Scientist: What surface does the binder cover on this HEPN domain-containing protein from Parabacteroides? Here are the sequences.

Target: MIDDELRFNIVNYRLFSARNSLGEVLSLSRDQYFNAAISRMYYACFHAASALLINAGIEARTHTGVRQMLGKDFVQTGILSRDMSKFYTNLYSKRQSSDYDDFFDYTSEDIDELYPQAVAFIDAIEKIIKG

Starting minibinder: MSKEAREEARLEIFLQILKRSEEAMENPDETPSELRERILKYFYSVLSKEYGVTEEEFNSFKKEFLKASKKNSSVQLSFEELKLLQDFMKKFIQ

Modelled complex:
């Protein structure tokens, strides 16, 4: 088990990474790289979700593991809303299509719809960690 | 060296290790094994050049770290791997 100081520093680093990745979404979208923007948006939310789990002492090392533990320990308990769970699961699926499926092309409208939800998701996690 | 300066030095090295793990997470061509090689190369370089860690001391740690890494098929470091890195740094950056 890592000590509390190290855990705190890892959590802060992951939240910083989340915000940095979120900022890149807007730059990529402006340059019309919408599939890349979706991928970057997912990684922003993944880093925030990872920070939340690490802050709670929950080890999840895979993308699937993070999604499952987020549902189990935060959504089913009511700490995170079911809408945020649906958003994260939806974004997880869209990242699969954007990274690995040559036949899916996302649009600026997709980014406009999802980006505010990503901001809200990361904001909620930060509030829980700092709260 | 003050307690704060030692803590800051260890944190800096640790953040560079986390950065490498993050890069691997976003690079589909890099394997978990390749990531560990990159981390160990960086870690030895810094510790040997700046803190006097010998190759013999590092190889002992490296053996233990890689043993923990065999249990982990991810580029995201386990708590066991992170603990080993932390403990080794505390030994030489006091």
């Amino acid at each position: 088990m890592i000590d509390d100081e190290l855990r705190f520093n890892i959590v802060n680093y992951r939240l910083f990474s989340a915000r940095n990745s979120l900022g890149e979404v807007l730059s990529l979208s402006r340059d019309q790289y919408f599939n890349a923007a979706i991928s970057r948006m997912y990684y922003a939310c993944f880093h925030a979700a990872s920070a939340l789990l690490i802050n709670a002492g929950i080890e999840a090392r895979t993308h699937t593991g993070v999604r499952q533990m987020l549902g189990k320990d935060f959504v089913q308990t009511g700490i995170l809303s079911r809408d945020m769970s649906k958003f994260y699961t939806n974004l997880y699926s869209k990242r699969q299509s954007s990274d690995y499926d040559d036949f899916f092309d996302y649009t600026s409208e997709d980014i406009d719809e999802l980006y505010p939800q990503a901001v809200a998701f990361i904001d909620a996690i930060e509030k829980i960690i700092k709260g | 060296m003050s307690k704060e300066a030692r803590e800051e030095a260890r944190l800096e090295i640790f953040l560079q290790i986390l950065k490498r793990s993050e890069e691997a997470m976003e690079n589909p061509d890099e394997t978990p094994s390749e990531l560990r090689e990159r981390i160990l190369k960086y870690f030895y370089s810094v510790l040997s050049k700046e803190y006097g860690v010998t190759e013999e001391e590092f190889n002992s740690f490296k053996k233990e770290f890689l043993k923990a890494s065999k249990k982990n098929s991810s580029v995201q470091l386990s708590f066991e791997e992170l603990k080993l890195l932390q403990d080794f740094m505390k030994k030489f950056i006091q």

Colleague: A mostly helical face. Target Leu6, Ile10, Tyr13, Tyr43 and Phe46 offer hydrophobic surface, flanked by acidic Asp3 and Glu5, basic Arg40 and a loop around Arg61. The binder covers it with helices 1 and 4 and a loop. All structures and binding outcomes here are computed, not measured.

Scientist: Each round makes swaps in the running best binder. Any predicted binding penalty from E26D+K71S+Q86L?

Colleague: Yes, a penalty, and the complex cannot be placed reliably. Binder Glu26 originally forms a salt bridge with target Arg40, binder Gln86 hydrogen-bonds to target Asp3, and binder Lys71 contributes little contact. Shorter aspartate may fall short and leucine lacks a polar side chain, but no single swap can be blamed.

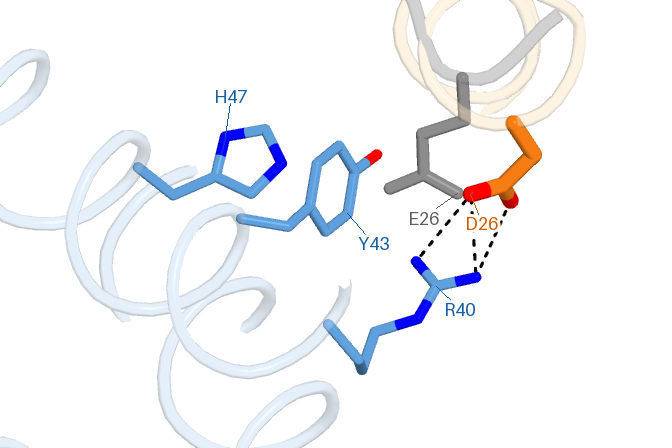
E26D near target Arg40, Tyr43 and His47, with the old side chain gray, the new one orange and target residues blue. The close-ups each come from a single predicted structure, whose polar contacts are dashed; the text goes by what most predictions agree on, which may be fewer bonds.

Scientist: Where does E7Q+E57Q land relative to the running best?

Colleague: On par, by prediction. Glutamine at binder position 7 removes a like charge near target Glu5, but neither new side chain finds a lasting contact. The starting design stays.

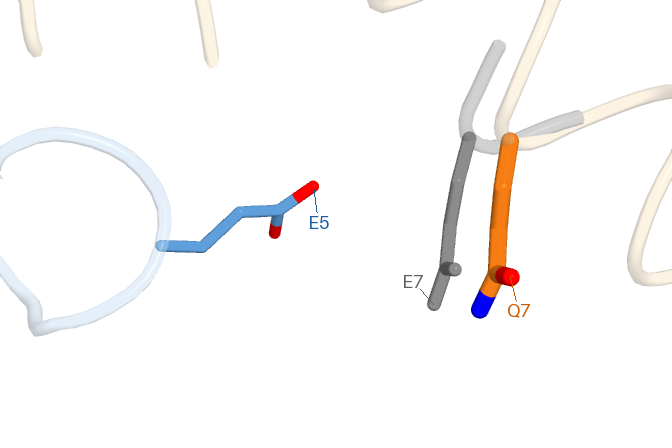
E7Q beside target Glu5.

Scientist: Does L11A+Q76M leave affinity intact?

Colleague: Predicted affinity actually increases, so both carry forward. In the binder's loop, Met76 gives up glutamine's hydrogen bond to the backbone of target Ala60 and lies against target Phe46, Arg61 and Thr62, plausibly suiting a flexible, nonpolar chain. Binder Ala11 mostly withdraws from target Asn9. Binder Arg10 also pairs with target Glu5, and binder Leu82 meets target Ile10. The swaps' shares cannot be separated.

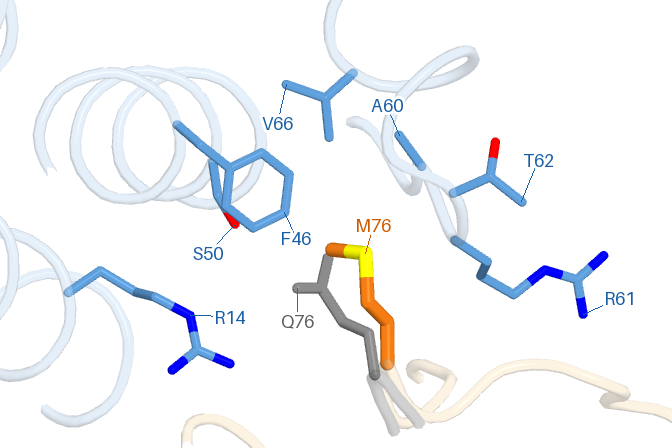
Q76M among target Phe46, Ala60, Arg61 and Thr62.

Scientist: Does L18V+E26K+Q86K impair binding?

Colleague: Yes, severely in the prediction, with no dependable arrangement of the complex. Valine shortens binder Leu18, which covers target Ile10 and Tyr13. Lysine at 26 would put a positive charge by target Arg40, and binder Gln86 is replaced too. Any could contribute.

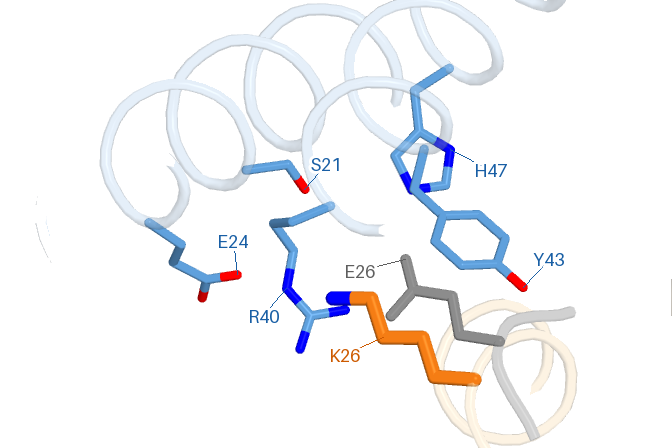
E26K near target Arg40, Tyr43 and His47.

Scientist: Say whether F79Y raises binding.

Colleague: It doesn't; it lowers predicted binding. Binder Phe79, in helix 4, nestles against target Ile2, Gly57, Ile58 and Glu59. Tyrosine adds a hydrogen bond to target Ile58's backbone but packs less extensively, and binder Leu82 leaves target Ile10. The hydroxyl apparently disturbs a close fit.

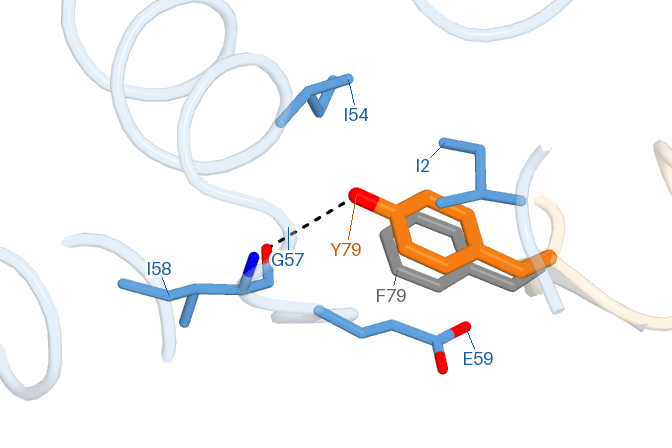
F79Y among target Ile2, Gly57, Ile58 and Glu59.

Scientist: Tell me whether K83Q affects binding.

Colleague: It seems to: predicted binding improves greatly, and the swap is kept. Binder Lys83 only grazes target Met1 and Leu6. Glutamine settles against target Ile2 and hydrogen-bonds to Asp3, including its backbone. An amide can both donate and accept hydrogen bonds, which probably suits this exposed chain end. Meanwhile binder Gln86 switches its hydrogen bond from target Asp3 to Glu5.

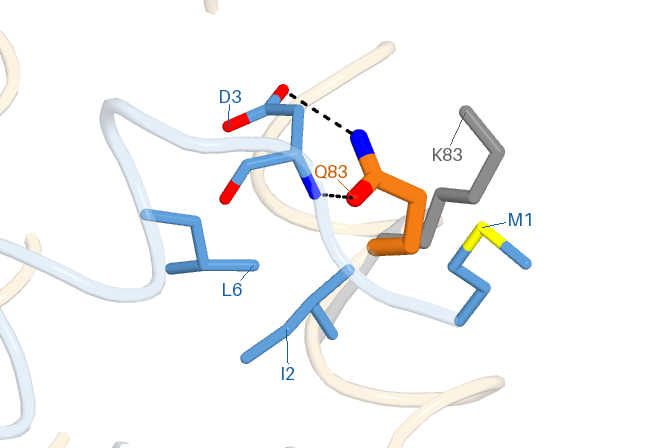
K83Q beside target Met1, Ile2, Asp3 and Leu6.

Scientist: Any penalty from F14L?

Colleague: None; it's a predicted bonus, and it carries forward. In helix 1, binder Leu14 keeps the ring's contact with target Leu6 and adds Asn9. Farther away, binder Asn72 gains a hydrogen bond to target Arg61. The smaller side chain may let the helix seat better.

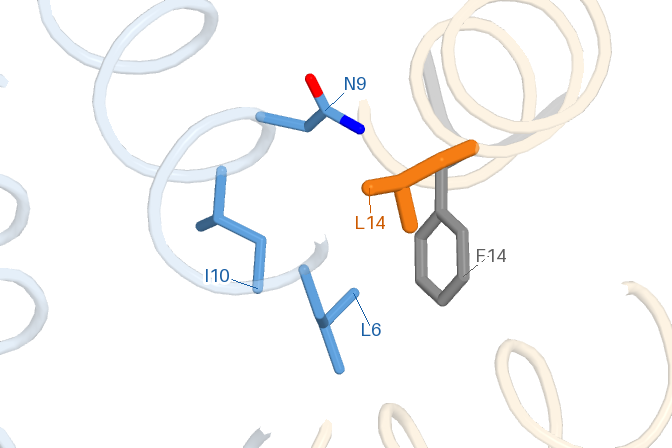
F14L beside target Leu6, Asn9 and Ile10.

Scientist: Where does L14I+N72W+Q86L land?

Colleague: Far below the running best, as modelled. Binder Ile14 loses target Asn9. Binder Trp72 and Leu86 spread over more surface but forfeit hydrogen bonds to target Arg61 and Glu5, respectively. Binder Gln83 also loses its bonds to target Asp3. Added hydrophobic contact seems a poor trade for these polar links.

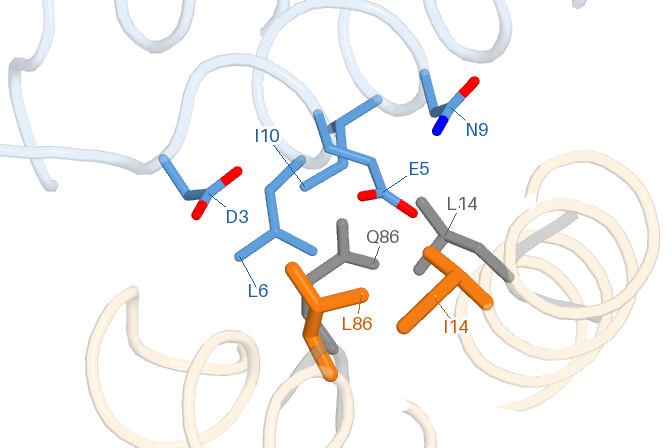
Q86L and L14I near target Asp3, Glu5, Leu6 and Asn9.

Scientist: Does M25D leave affinity intact?

Colleague: No, computed affinity drops. Binder Met25 skims target Arg14, Tyr43, Phe46 and His47, while aspartate only brushes Tyr43 and His63. Its charge finds no firm partner in this design, which may be the cost. Binder Asn72 also loses target Arg61.

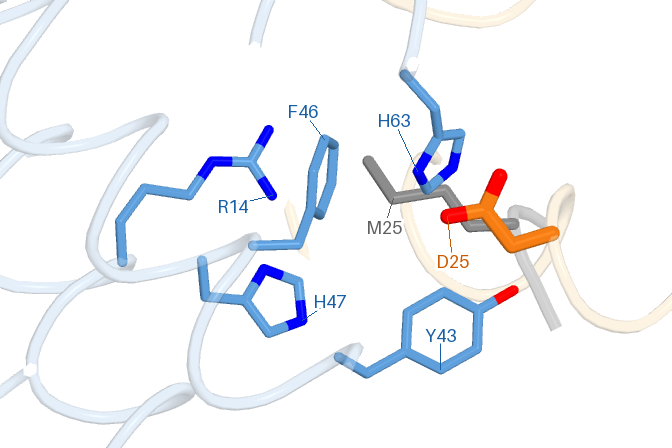
M25D near target Tyr43, Phe46, His47 and His63.

Scientist: Does K19L+Q86K impair binding?

Colleague: Yes, predicted binding is badly impaired. Binder Leu19 gains contact with target Tyr13, and binder Lys86 forms salt bridges with target Asp3 and Glu5. However, binder Leu14 loses target Asn9 and binder Asn72 loses target Arg61. Attractive local pairings evidently don't guarantee a better overall fit.

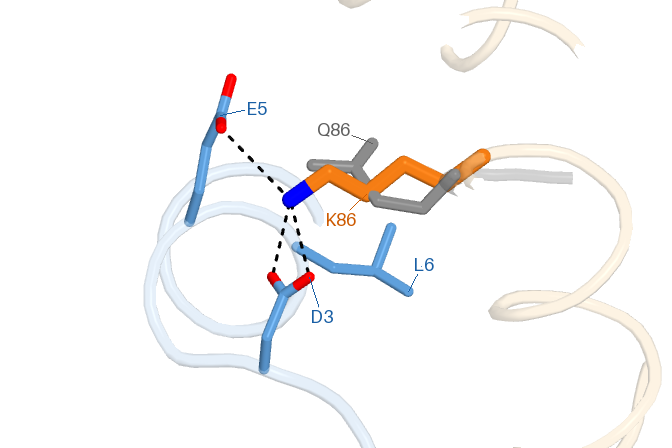
Q86K beside target Asp3, Glu5 and Leu6.

Scientist: Say whether E22N raises binding.

Colleague: It doesn't; predicted binding is flat, so it isn't adopted here. Binder Glu22 hydrogen-bonds to target Tyr13, Ser17 and His47, and asparagine to Arg14 and Ser17. This polar patch seems to accept either network.

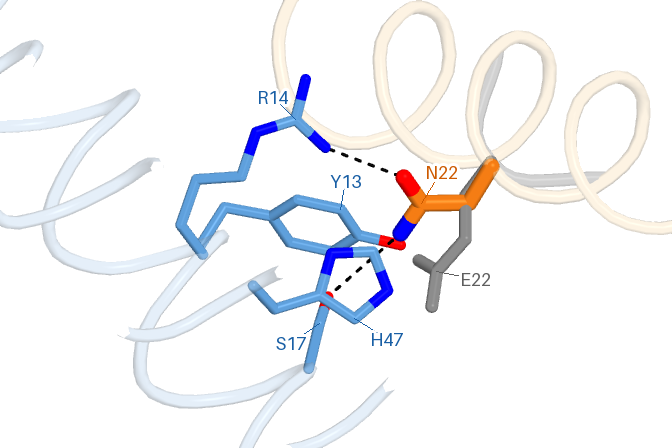
E22N among target Tyr13, Arg14, Ser17 and His47.

Scientist: Tell me whether E7L affects binding.

Colleague: It doesn't appear to in the prediction, and the running best stands. Leucine rests against target Glu5 and removes the like charge. As with glutamine earlier, that repulsion seems to matter little.

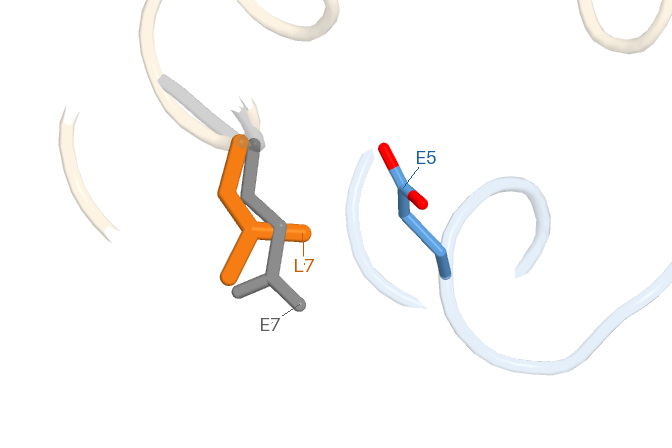
E7L beside target Glu5.

Scientist: Any penalty from L18I?

Colleague: Yes, a large predicted one. Isoleucine still meets target Ile10 and Tyr13, but binder Leu14 loses target Asn9, and binder Glu22 trades its bond to target His47 for a salt bridge with Arg14. Branching nearer the backbone may shift helix 1, though the contacts don't explain so large a loss.

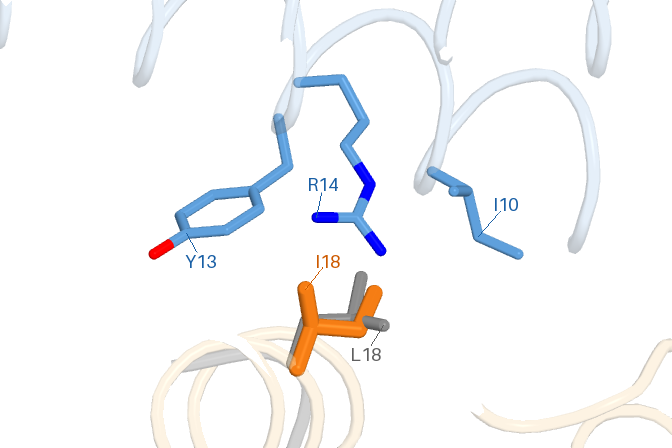
L18I against target Ile10, Tyr13 and Arg14.

Scientist: Where does F79N land?

Colleague: Below the running best, by prediction. Asparagine retains the backbone hydrogen bond to target Glu59 but loses Gly57 and Ile58, and binder Gln83 slips off target Ile2. Together with tyrosine's result, this suggests the site prefers a wholly nonpolar ring.

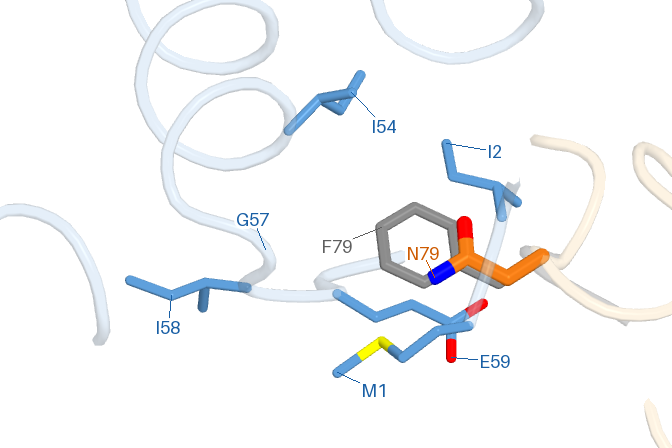
F79N among target Ile2, Gly57, Ile58 and Glu59.

Scientist: Does M76S leave affinity intact?

Colleague: No, modelled affinity drops. Serine hydrogen-bonds to the backbone of target Arg61 but no longer reaches Phe46. Methionine's nonpolar reach seems worth more than that bond.

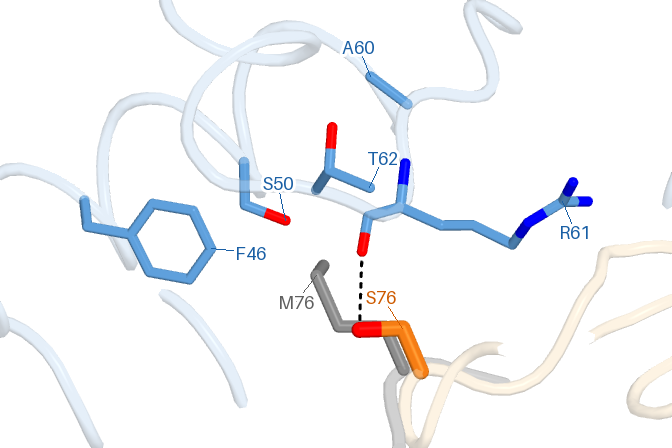
M76S near target Phe46, Arg61 and Thr62.

Scientist: Does M25F impair binding?

Colleague: Yes, predicted binding is impaired. The ring sits more firmly against target Tyr43 and Phe46 than methionine does, yet binder Asn72 loses target Arg61. Bulk here may disturb the fit elsewhere.

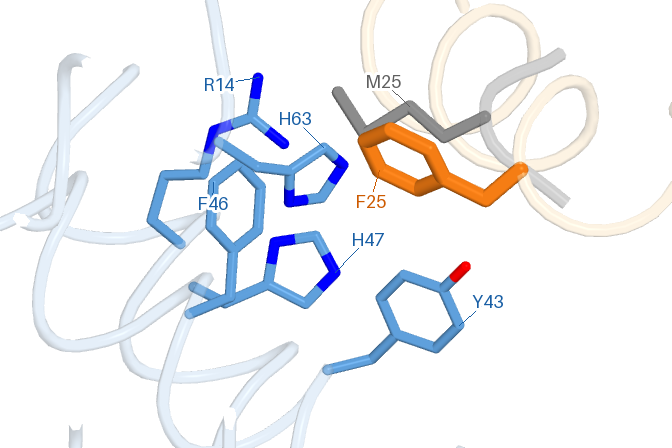
M25F near target Tyr43, Phe46 and His47.

Scientist: Say whether L15A+E22N+M25D raises binding.

Colleague: It does in the prediction, and all three are kept. Binder Ala15 still touches target Tyr13, binder Asn22 bonds to target Arg14 and Ser17, and binder Asp25 now hydrogen-bonds to target His63. Alone, E22N is neutral and M25D unfavorable, so context seems to matter. Smaller neighbors might let aspartate reach its partner, and removing Glu22 avoids a nearby like charge. L15A's own effect is unknown.

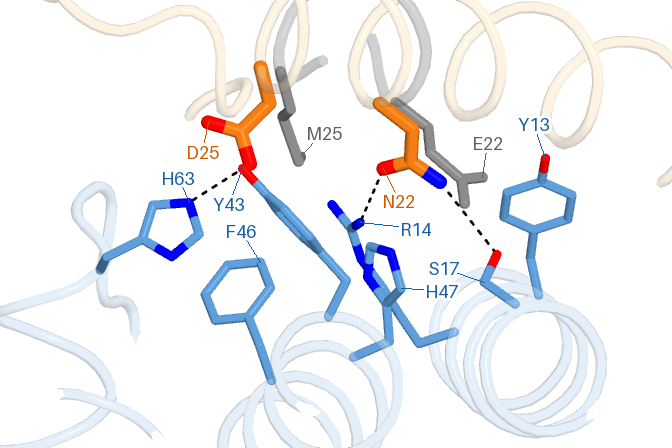
E22N and M25D near target Arg14, Ser17, His47 and His63.

Scientist: Tell me whether E7F+E26L+L82E affects binding.

Colleague: It seems to: predicted binding weakens sharply, and the binder's placement becomes uncertain. Leucine cannot keep binder Glu26's salt bridge with target Arg40, and glutamate at 82 would put charge against target Ile10. Those look likelier causes than the otherwise tolerant position 7, but none is isolated.

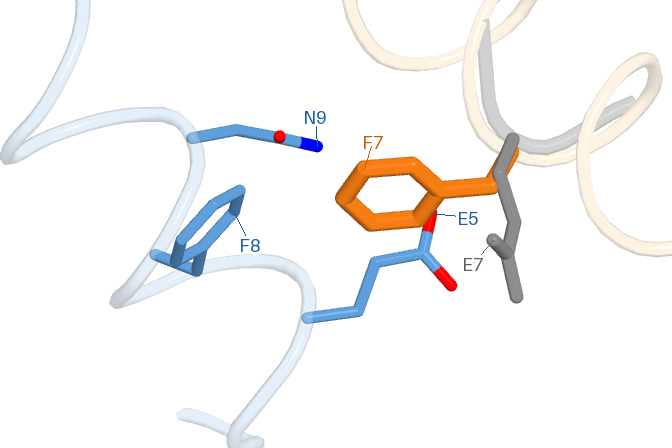
E7F near target Glu5, Phe8 and Asn9, with the variant laid onto the earlier design's pose.

Scientist: Any penalty from D25F+L35I+Q83K?

Colleague: Yes, a predicted penalty. Binder Phe25 meets target Tyr43, Phe46, His47 and His63 but loses aspartate's hydrogen bond. Binder Lys83 gives up the bonds to target Asp3, while position 35 stays off the interface. The loss agrees with the earlier single swaps at 25 and 83.

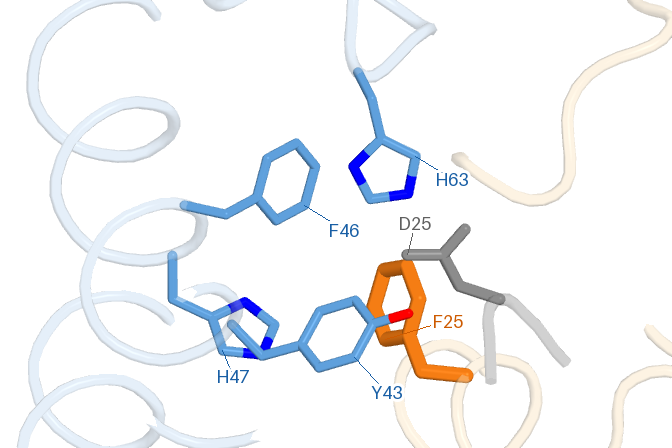
D25F among target Tyr43, Phe46, His47 and His63.

Scientist: Which design is best overall?

Colleague: The one carrying L11A+F14L+L15A+E22N+M25D+Q76M+K83Q. It is predicted to bind far better than the start, with a confidently modelled interface.

Its sequence: MSKEAREEARAEILAQILKRSNEADENPDETPSELRERILKYFYSVLSKEYGVTEEEFNSFKKEFLKASKKNSSVMLSFEELQLLQDFMKKFIQ

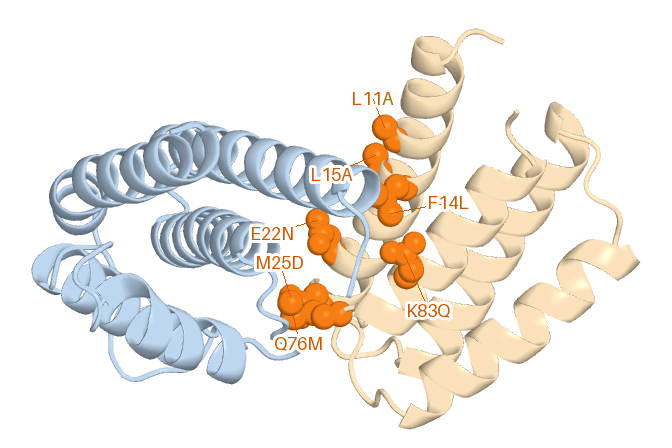
The final complex, with the target pale blue, the binder pale orange and side chains that differ from the start as orange spheres.

Scientist: So what does this target want from a binder?

Colleague: The predictions favor well-fitted nonpolar side chains: binder Leu14 and Leu18 over target Leu6, Ile10 and Tyr13, binder Phe79 between target Ile2 and Ile58, and binder Met76 reaching target Phe46. Around these they favor hydrogen bonds, especially from binder Gln83 to target Asp3. Binder Asp25 suits target His63 when accompanied by Ala15 and Asn22.

Keep binder Glu26 facing target Arg40 and binder Gln86 by target Glu5. Every variant replacing either fares worse in the predictions, though always alongside other swaps. Binder position 7 looks forgiving. Avoid isoleucine at 18, polar groups at 79, serine at 76, phenylalanine at 25 and lysine at 83, and judge each new contact by what it costs elsewhere in the interface.